Engineer: The target is an IS200/IS605 family transposase from Bacteroidales.

Target sequence: MSYTHLLYHLIFRPRYSRPAITEAHEKLLYHYIWGIVKAKGGVLYRIGGMPDHLHLLVQLPPTLSLSGFMHDLKLSTHYFLREHREEFPLFEGWGKSYGALTCSTRDKERVTAYIQNQKEHHRTTTLADELSGLWRENGWEAGAEQFLAD

Starting binder: DEERELIFVREIEDKNGEPAEIQKIITIHGGIKVTLQAILVDKNFEPLDESLIKTYPADVSAEEIIAWFEKADKELLARL

This is the structural model for those sequences.
């Protein structure tokens, strides 16, 4: 593999799409995730989302698989959220599924802006809508959201 | 043209109650073809068996992709 800077746009959500990432306190979780990514030798370019899902734009080192990273990230943040139940009272676990889109360096600025603007897009945009948008970019009508069903 | 991958991962347990994953990968080859792959991976992120693979022309429908993965999911789960 000649690419050593593979970027991932990651999307995952609390179990059953619960709005568990309380907006008033989301930065506690975001800062914690930044620390996890840094400790694992990765680079977190952007994190954002809604109470019912997260987006990360992350570069992983070549020695760390996406699956290994996501497993550890979900485990560590699960523990963190348990310790912060007053701030995140609706968290009862992460969903069993996640989605990822490989990104080139050319996509970095576009995806960063997309993630930064999540709150401004959010009232009518669900995870299902976002996935359907990516699906339609490739000529497909609908149905992508079922890949993230629990 | 660019190659893009959409990756969907579902966490499961194997027959011994150990963590495993079904990984579903859609590779889009820039208007040429679409490759679908379904892989069962163990707790060490090693494939447990041969992956299931299907290649379609670039104009494949969402319904065909979904149907293929539903069949692949059942087949992989049966291997547990």
């Amino acid at each position: 593999m000649s690419y050593t800077h593979l970027l991932y746009h990651l999307i995952f959500r609390p179990r059953y799409s619960r709005p568990a990432i309380t907006e008033a306190h989301e930065k506690l979780l975001y800062h914690y995730i930044w620390g996890i990514v840094k400790a694992k030798g990765g680079v977190l370019y952007r994190i954002g989302g809604m109470p019912d899902h997260l987006h990360l734009l992350v570069q992983l080192p070549p020695t760390l698989s996406l699956s290994g990273f996501m497993h550890d990230l979900k485990l560590s943040t699960h523990y963190f959220l348990r310790e912060h139940r007053e701030e995140f009272p609706l968290f009862e676990g992460w969903g069993k599924s996640y989605g990822a889109l490989t990104c080139s360096t050319r996509d970095k600025e576009r995806v960063t802006a997309y993630i930064q603007n999540q709150k401004e897009h959010h009232r009518t945009t669900t995870l299902a809508d976002e996935l359907s948008g990516l699906w339609r970019e490739n000529g497909w009508e609908a149905g992508a959201e079922q890949f993230l069903a629990d | 043209d660019e190659e893009r991958e959409l990756i969907f991962v579902r966490e499961i347990e194997d027959k011994n109650g150990e963590p495993a994953e079904i990984q579903k990968i859609i590779t889009i080859h820039g208007g040429i073809k679409v490759t679908l792959q379904a892989i069962l991976v163990d707790k060490n992120f090693e494939p447990l068996d041969e992956s299931l693979i299907k290649t379609y022309p670039a104009d494949v429908s969402a319904e065909e992709i979904i149907a293929w993965f539903e069949k692949a999911d059942k087949e992989l789960l049966a291997r547990l």

Analyst: All structures and binding outcomes here are computed predictions, and none has been measured.

Engineer: Would you expect E5K/I7Y to loosen this binder's hold on the target?

Analyst: Yes, the predicted hold loosens greatly, so both substitutions are dropped. In the binder's first strand, E5 and I7 pair backbone to backbone with target T102 and A100. The variant has no reliable placement, leaving the cause unclear.

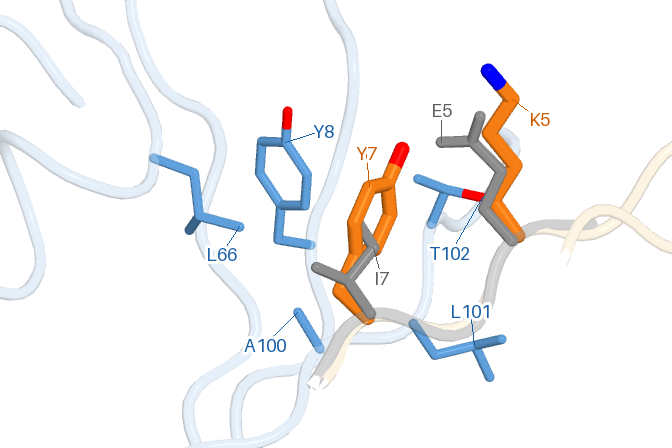
E5K/I7Y overlaid on the earlier pose, with old side chains gray, new ones orange, and target L66, A100 and T102 blue. Dashes in these pictures mark polar contacts in a single prediction; a bond that most other predictions lack is treated as absent in the text.

Engineer: How does E21S alter the way the binder recognises the target?

Analyst: Predicted recognition worsens, so E21 stays. This second-strand glutamate hydrogen-bonds to target S67. Serine may be too short to replace it, though the variant's position is uncertain.

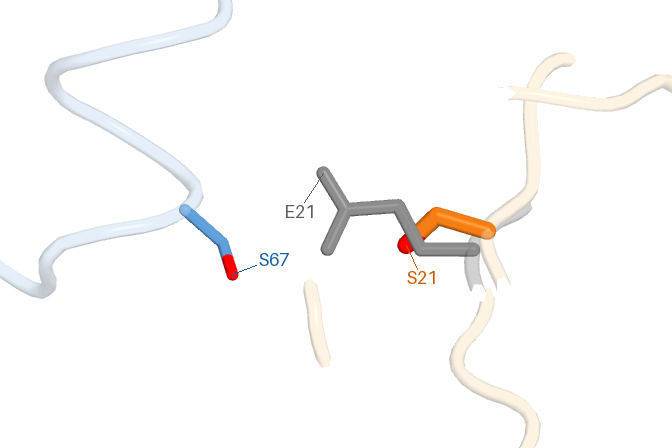
E21S beside target S67.

Engineer: Is the interaction likely to be reinforced by F69Y?

Analyst: No, likely left about as is, and F69 remains. Either ring at this helix position rests against target F147, so the hydroxyl seems to add little.

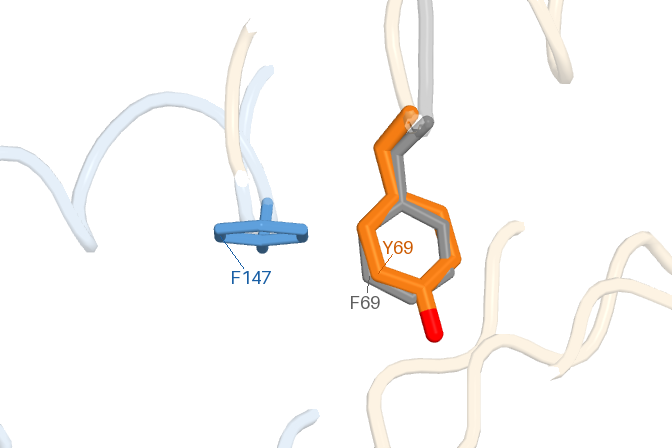
F69Y beside target F147.

Engineer: Can you tell me how binding shifts, if at all, with L6F/E21S/F45D?

Analyst: Predicted binding shifts upward, making this the working design. Binder F6 keeps leucine's contacts with target L101 and W135 and adds N138. In a binder loop, F45 lies against target S67 and G68, whereas D45 hydrogen-bonds to S67 and the backbone of L66 and S67. Carboxylates suit backbone amides, which may compensate for binder S21 only grazing S67, but neither L6F nor F45D is isolated.

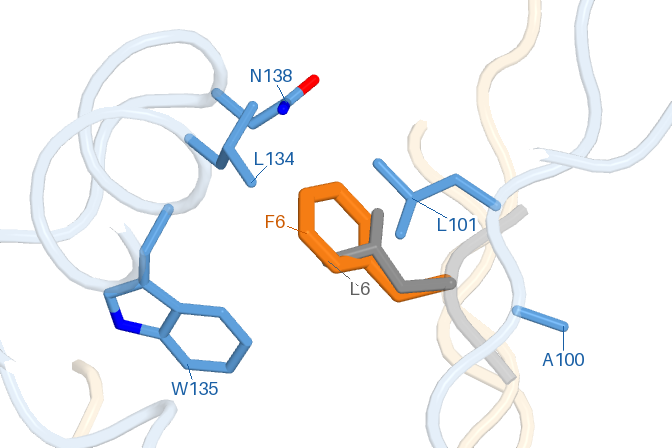
L6F among target L101, W135 and N138.

Engineer: Would you expect D1S/I7V to loosen the hold?

Analyst: Yes, the modelled hold loosens, and neither is kept. Binder position 1 has no lasting contact either way, and valine retains isoleucine's pairing and packing with target A100. The contacts don't explain the decline.

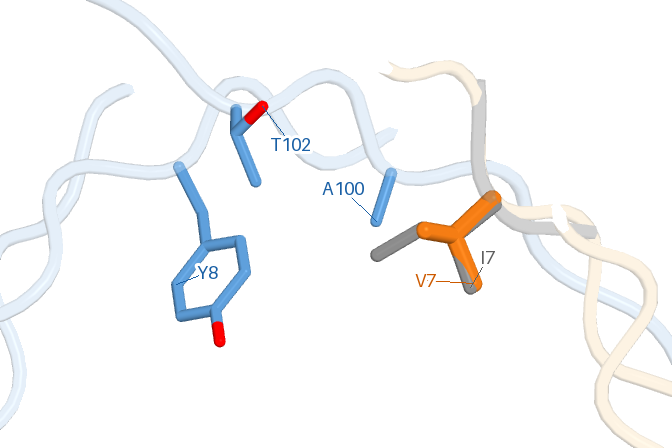
I7V near target Y8, A100 and T102.

Engineer: How does R4M/V9I/E70H alter recognition?

Analyst: Predicted recognition worsens, so the working design stands. Methionine loses binder R4's salt bridge to target E137, I9 keeps valine's contacts with target Y98, and helix position 70 loses a glancing touch on target Q146. Some contacts with target W135 and W140 also disappear. Any of these losses could contribute.

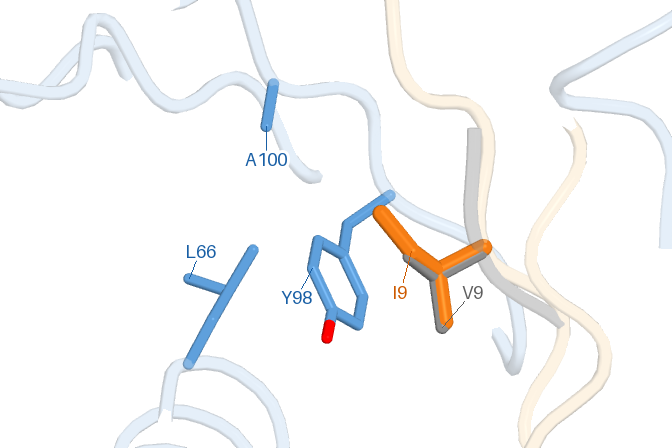
V9I near target L66, Y98 and A100.

Engineer: Is I7W/V9W likely to reinforce the interaction?

Analyst: No, it is likely undermined severely, and both are discarded. Binder I7 and V9 pair with target A100 and Y98. Two tryptophans may crowd that pairing, but no dependable complex emerges to show it.

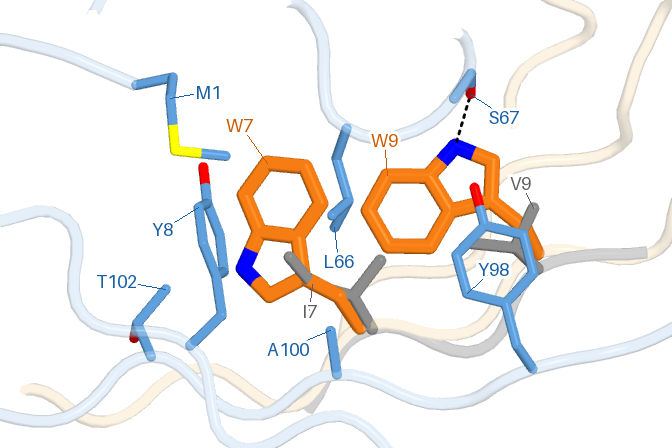
I7W/V9W near target L66, Y98 and A100.

Engineer: How does binding shift, if at all, with E5K alone?

Analyst: It shifts upward in the prediction, and K5 joins the working design. Lysine keeps the pairing and packing with target T102 and adds a backbone hydrogen bond there, while binder F6 gains target L134. No salt bridge appears at K5, so the benefit may come from a better-seated strand.

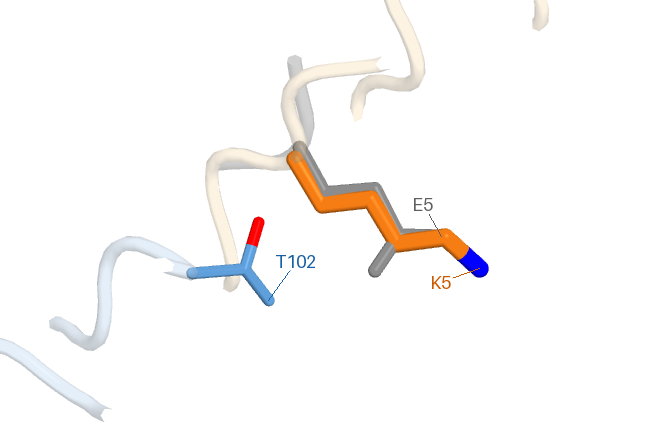
E5K beside target T102.

Engineer: Would you expect I7Y/I28T/Q37K to loosen the hold?

Analyst: No, the predicted hold tightens, and all three carry forward. Binder Y7 keeps target A100 and also reaches L66. In the second strand, T28 only brushes target N138 and W140, where isoleucine packs, and third-strand position 37 stays out of contact. Tyrosine's reach is a plausible but unisolated cause. K5 and Y7 are also the pair from the first step, so their effect appears to depend on the surrounding sequence.

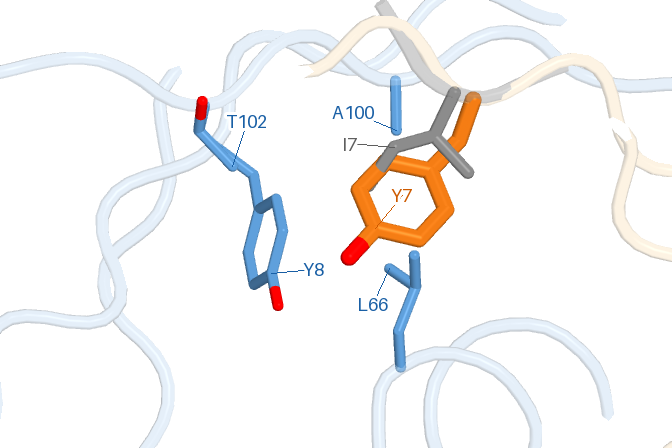
I7Y near target L66, A100 and T102.

Engineer: How does Y7I/D45L/F69L alter recognition?

Analyst: Computed recognition worsens sharply, so none is adopted. Binder I7 loses target L66, while L69 still meets target F147. Binder L45 touches target S67 but forfeits aspartate's hydrogen bonds, which a hydrocarbon side chain cannot make. That probably contributes.

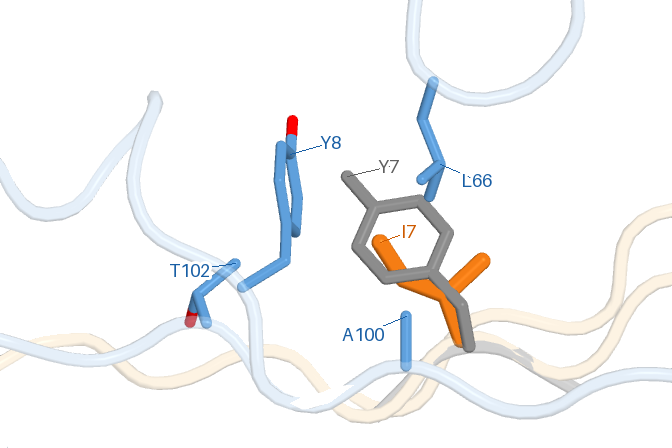
Y7I near target Y8, L66 and A100.

Engineer: Is the interaction likely to be reinforced by Y7I/D45F?

Analyst: No, likely undermined badly, so Y7 and D45 stay. The variant cannot be placed with confidence. With binder F69 intact, this step suggests that giving up tyrosine's packing and aspartate's hydrogen bonds around target L66 is enough for a large loss.

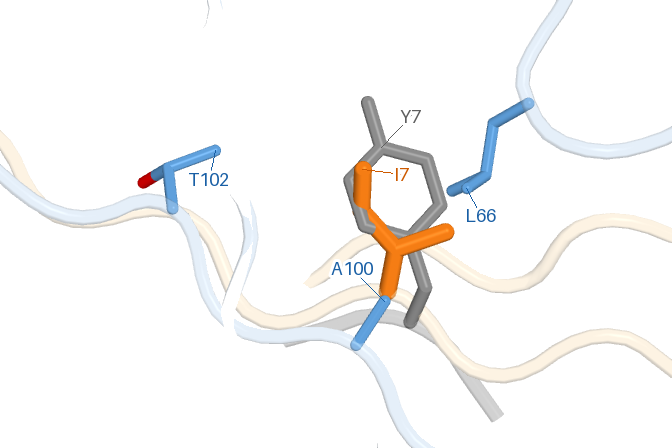
Y7I near target L66, A100 and T102.

Engineer: Can you tell me how binding shifts with E3V/E46Q/D73E?

Analyst: Predicted binding hardly shifts, and the working design is unchanged. These binder positions, in strand, loop and helix respectively, make no persistent target contact before or after.

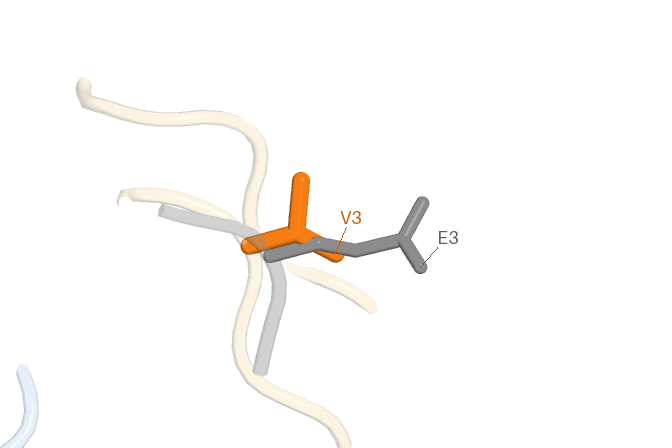
E3V, with no target residue close enough to draw.

Engineer: Would you expect F6L/H29N/D45F to loosen the hold?

Analyst: Yes, the predicted hold loosens greatly, and the set is dropped. Binder F6 nestles against target L101, W135, N138 and W140, while H29 has no stable contact. The variant's arrangement is unresolved. Replacing binder D45 again accompanies a large decline, though always alongside other substitutions.

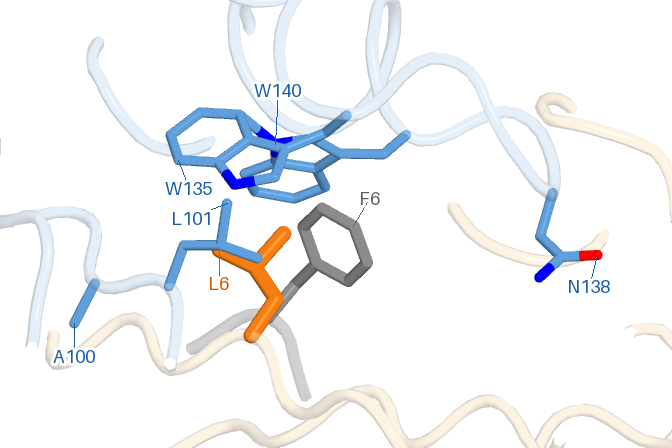
F6L among target L101, W135, N138 and W140.

Engineer: How does R10W/E11L alter recognition?

Analyst: Modelled recognition becomes far worse, so neither stays. Binder R10 only skims the target, but E11 forms a salt bridge with target K74, packs against Y98 and pairs with K96. Leucine cannot form that bridge, a possible cause, though there is no trustworthy pose to confirm it.

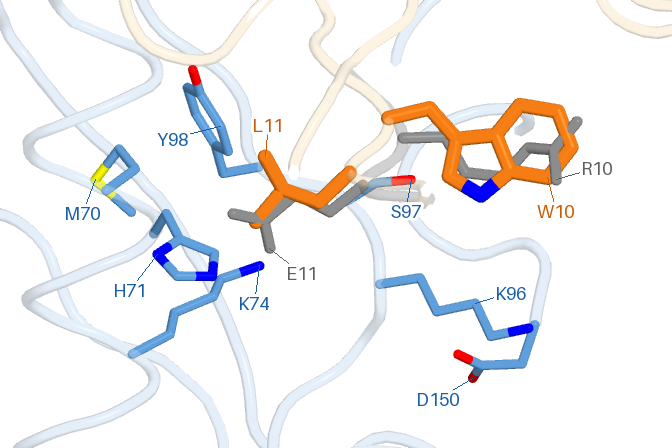
R10W/E11L near target K74, K96 and Y98.

Engineer: Is R10E/I22L likely to reinforce the interaction?

Analyst: Yes, it is likely reinforced, and both enter the working design. Binder E10, like arginine, only grazes target K96 and S97, and second-strand position 22 stays off the interface. A negative charge may suit K96 better, but the contacts don't settle it.

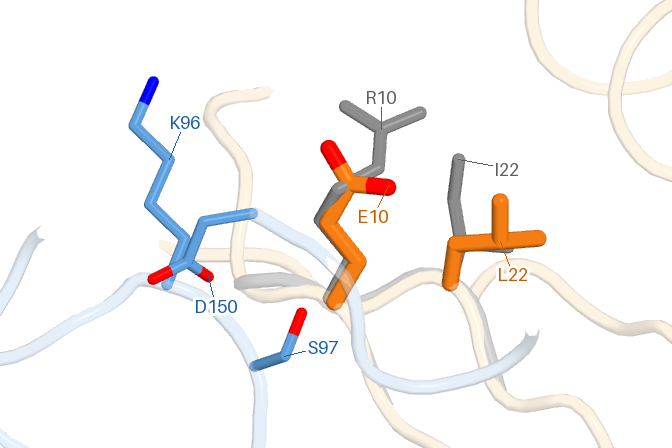
R10E/I22L with target K96, S97 and D150.

Engineer: How does binding shift, if at all, with E3V/I39V?

Analyst: Predicted binding shifts steeply downward, so both are rejected. Neither position has a steady target contact, yet the binder moves and its E2 loses a salt bridge to target R106. Since E3V appears harmless in an earlier combination, third-strand I39V may be disturbing the binder's own packing.

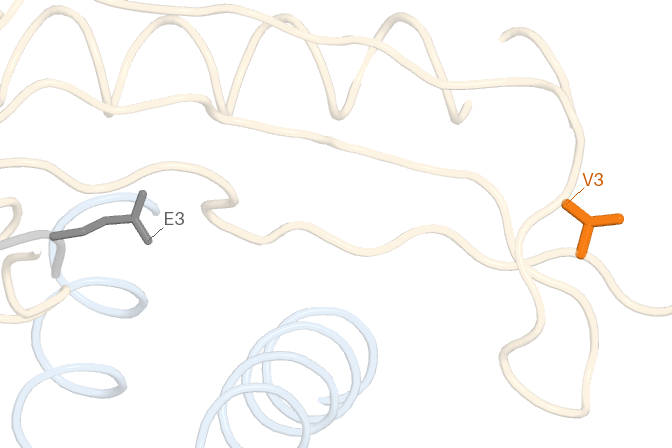
E3V with the old binder overlaid on the new pose and no target residue close enough to draw.

Engineer: Would you expect F8W/E10L to loosen the hold?

Analyst: Yes, the computed hold loosens drastically, and neither is retained. Binder F8 sits among target W135, A144, F147 and L148. Tryptophan may overfill that space, while leucine removes the charge near target K96. Without a credible pose, both explanations are tentative.

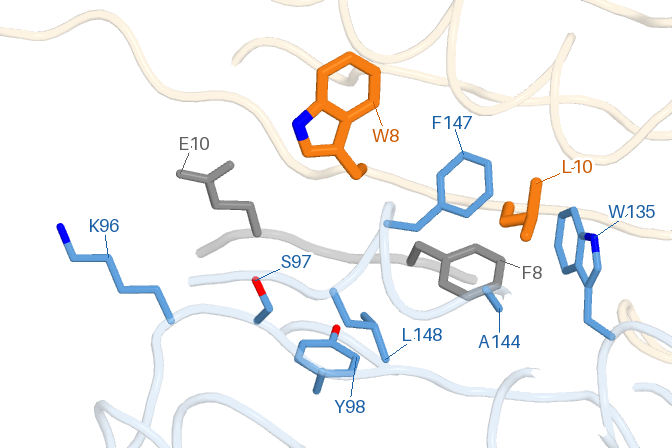
F8W/E10L overlaid on the earlier pose, near target K96, W135, F147 and L148.

Engineer: How does V9F/E11H/I66S alter recognition?

Analyst: Predicted recognition worsens greatly, leaving the working design in place. Binder V9 lies against target Y98, E11 bridges to target K74, and helix residue I66 meets target Q146 and F147. Added bulk, lost charge or lost hydrophobic packing could each matter, but the variant's placement is too uncertain to tell.

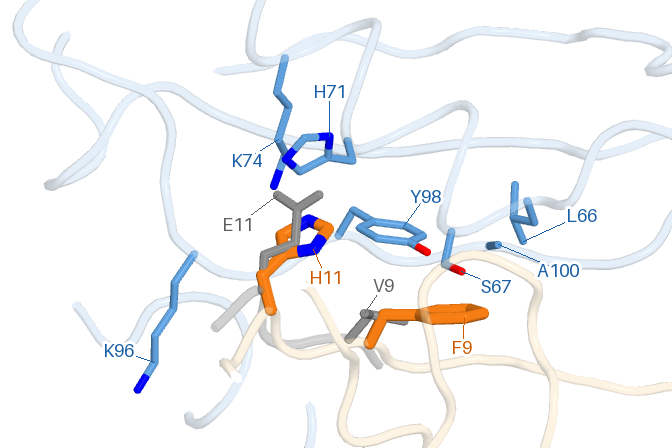
V9F/E11H near target K74, K96 and Y98.

Engineer: Which design is best overall?

Analyst: The one carrying E5K/L6F/I7Y/R10E/E21S/I22L/I28T/Q37K/F45D. It is predicted to bind far better than the start, with a confidently modelled interface.

Final sequence: DEERKFYFVEEIEDKNGEPASLQKIITTHGGIKVTLKAILVDKNDEPLDESLIKTYPADVSAEEIIAWFEKADKELLARL

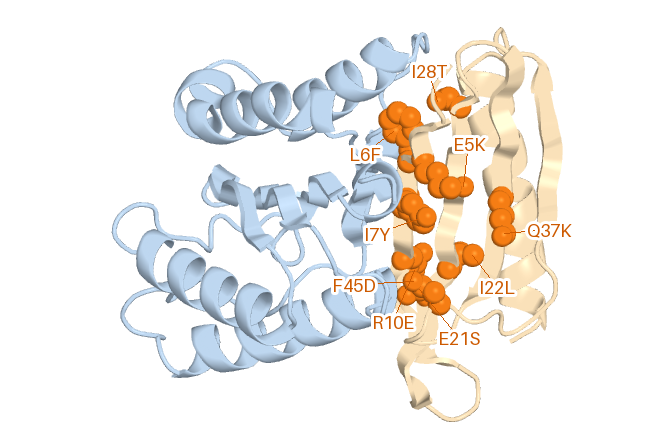
The final complex, with the target pale blue, the binder pale orange and side chains that differ from the start as orange spheres.

Engineer: What does this target want from a binder?

Analyst: The predictions favor a strand whose positions 5, 7, 9 and 11 pair with target T102, A100, Y98 and K96. In this setting they prefer lysine at 5, tyrosine at 7, compact valine at 9, and glutamate at 11 to meet target K74.

They also favor hydrophobic cover for target W135, W140 and F147, supplied by binder F6, F8, I26, V34, I65, I66 and F69. Aspartate at binder position 45 provides hydrogen bonds to target L66 and S67.

The modelled losses argue against hydrophobic residues at binder positions 11 and 45, tryptophan at 7 through 10, and trimming I39 or I66. Those warnings all come from combined substitutions, so the cost of each alone remains uncertain.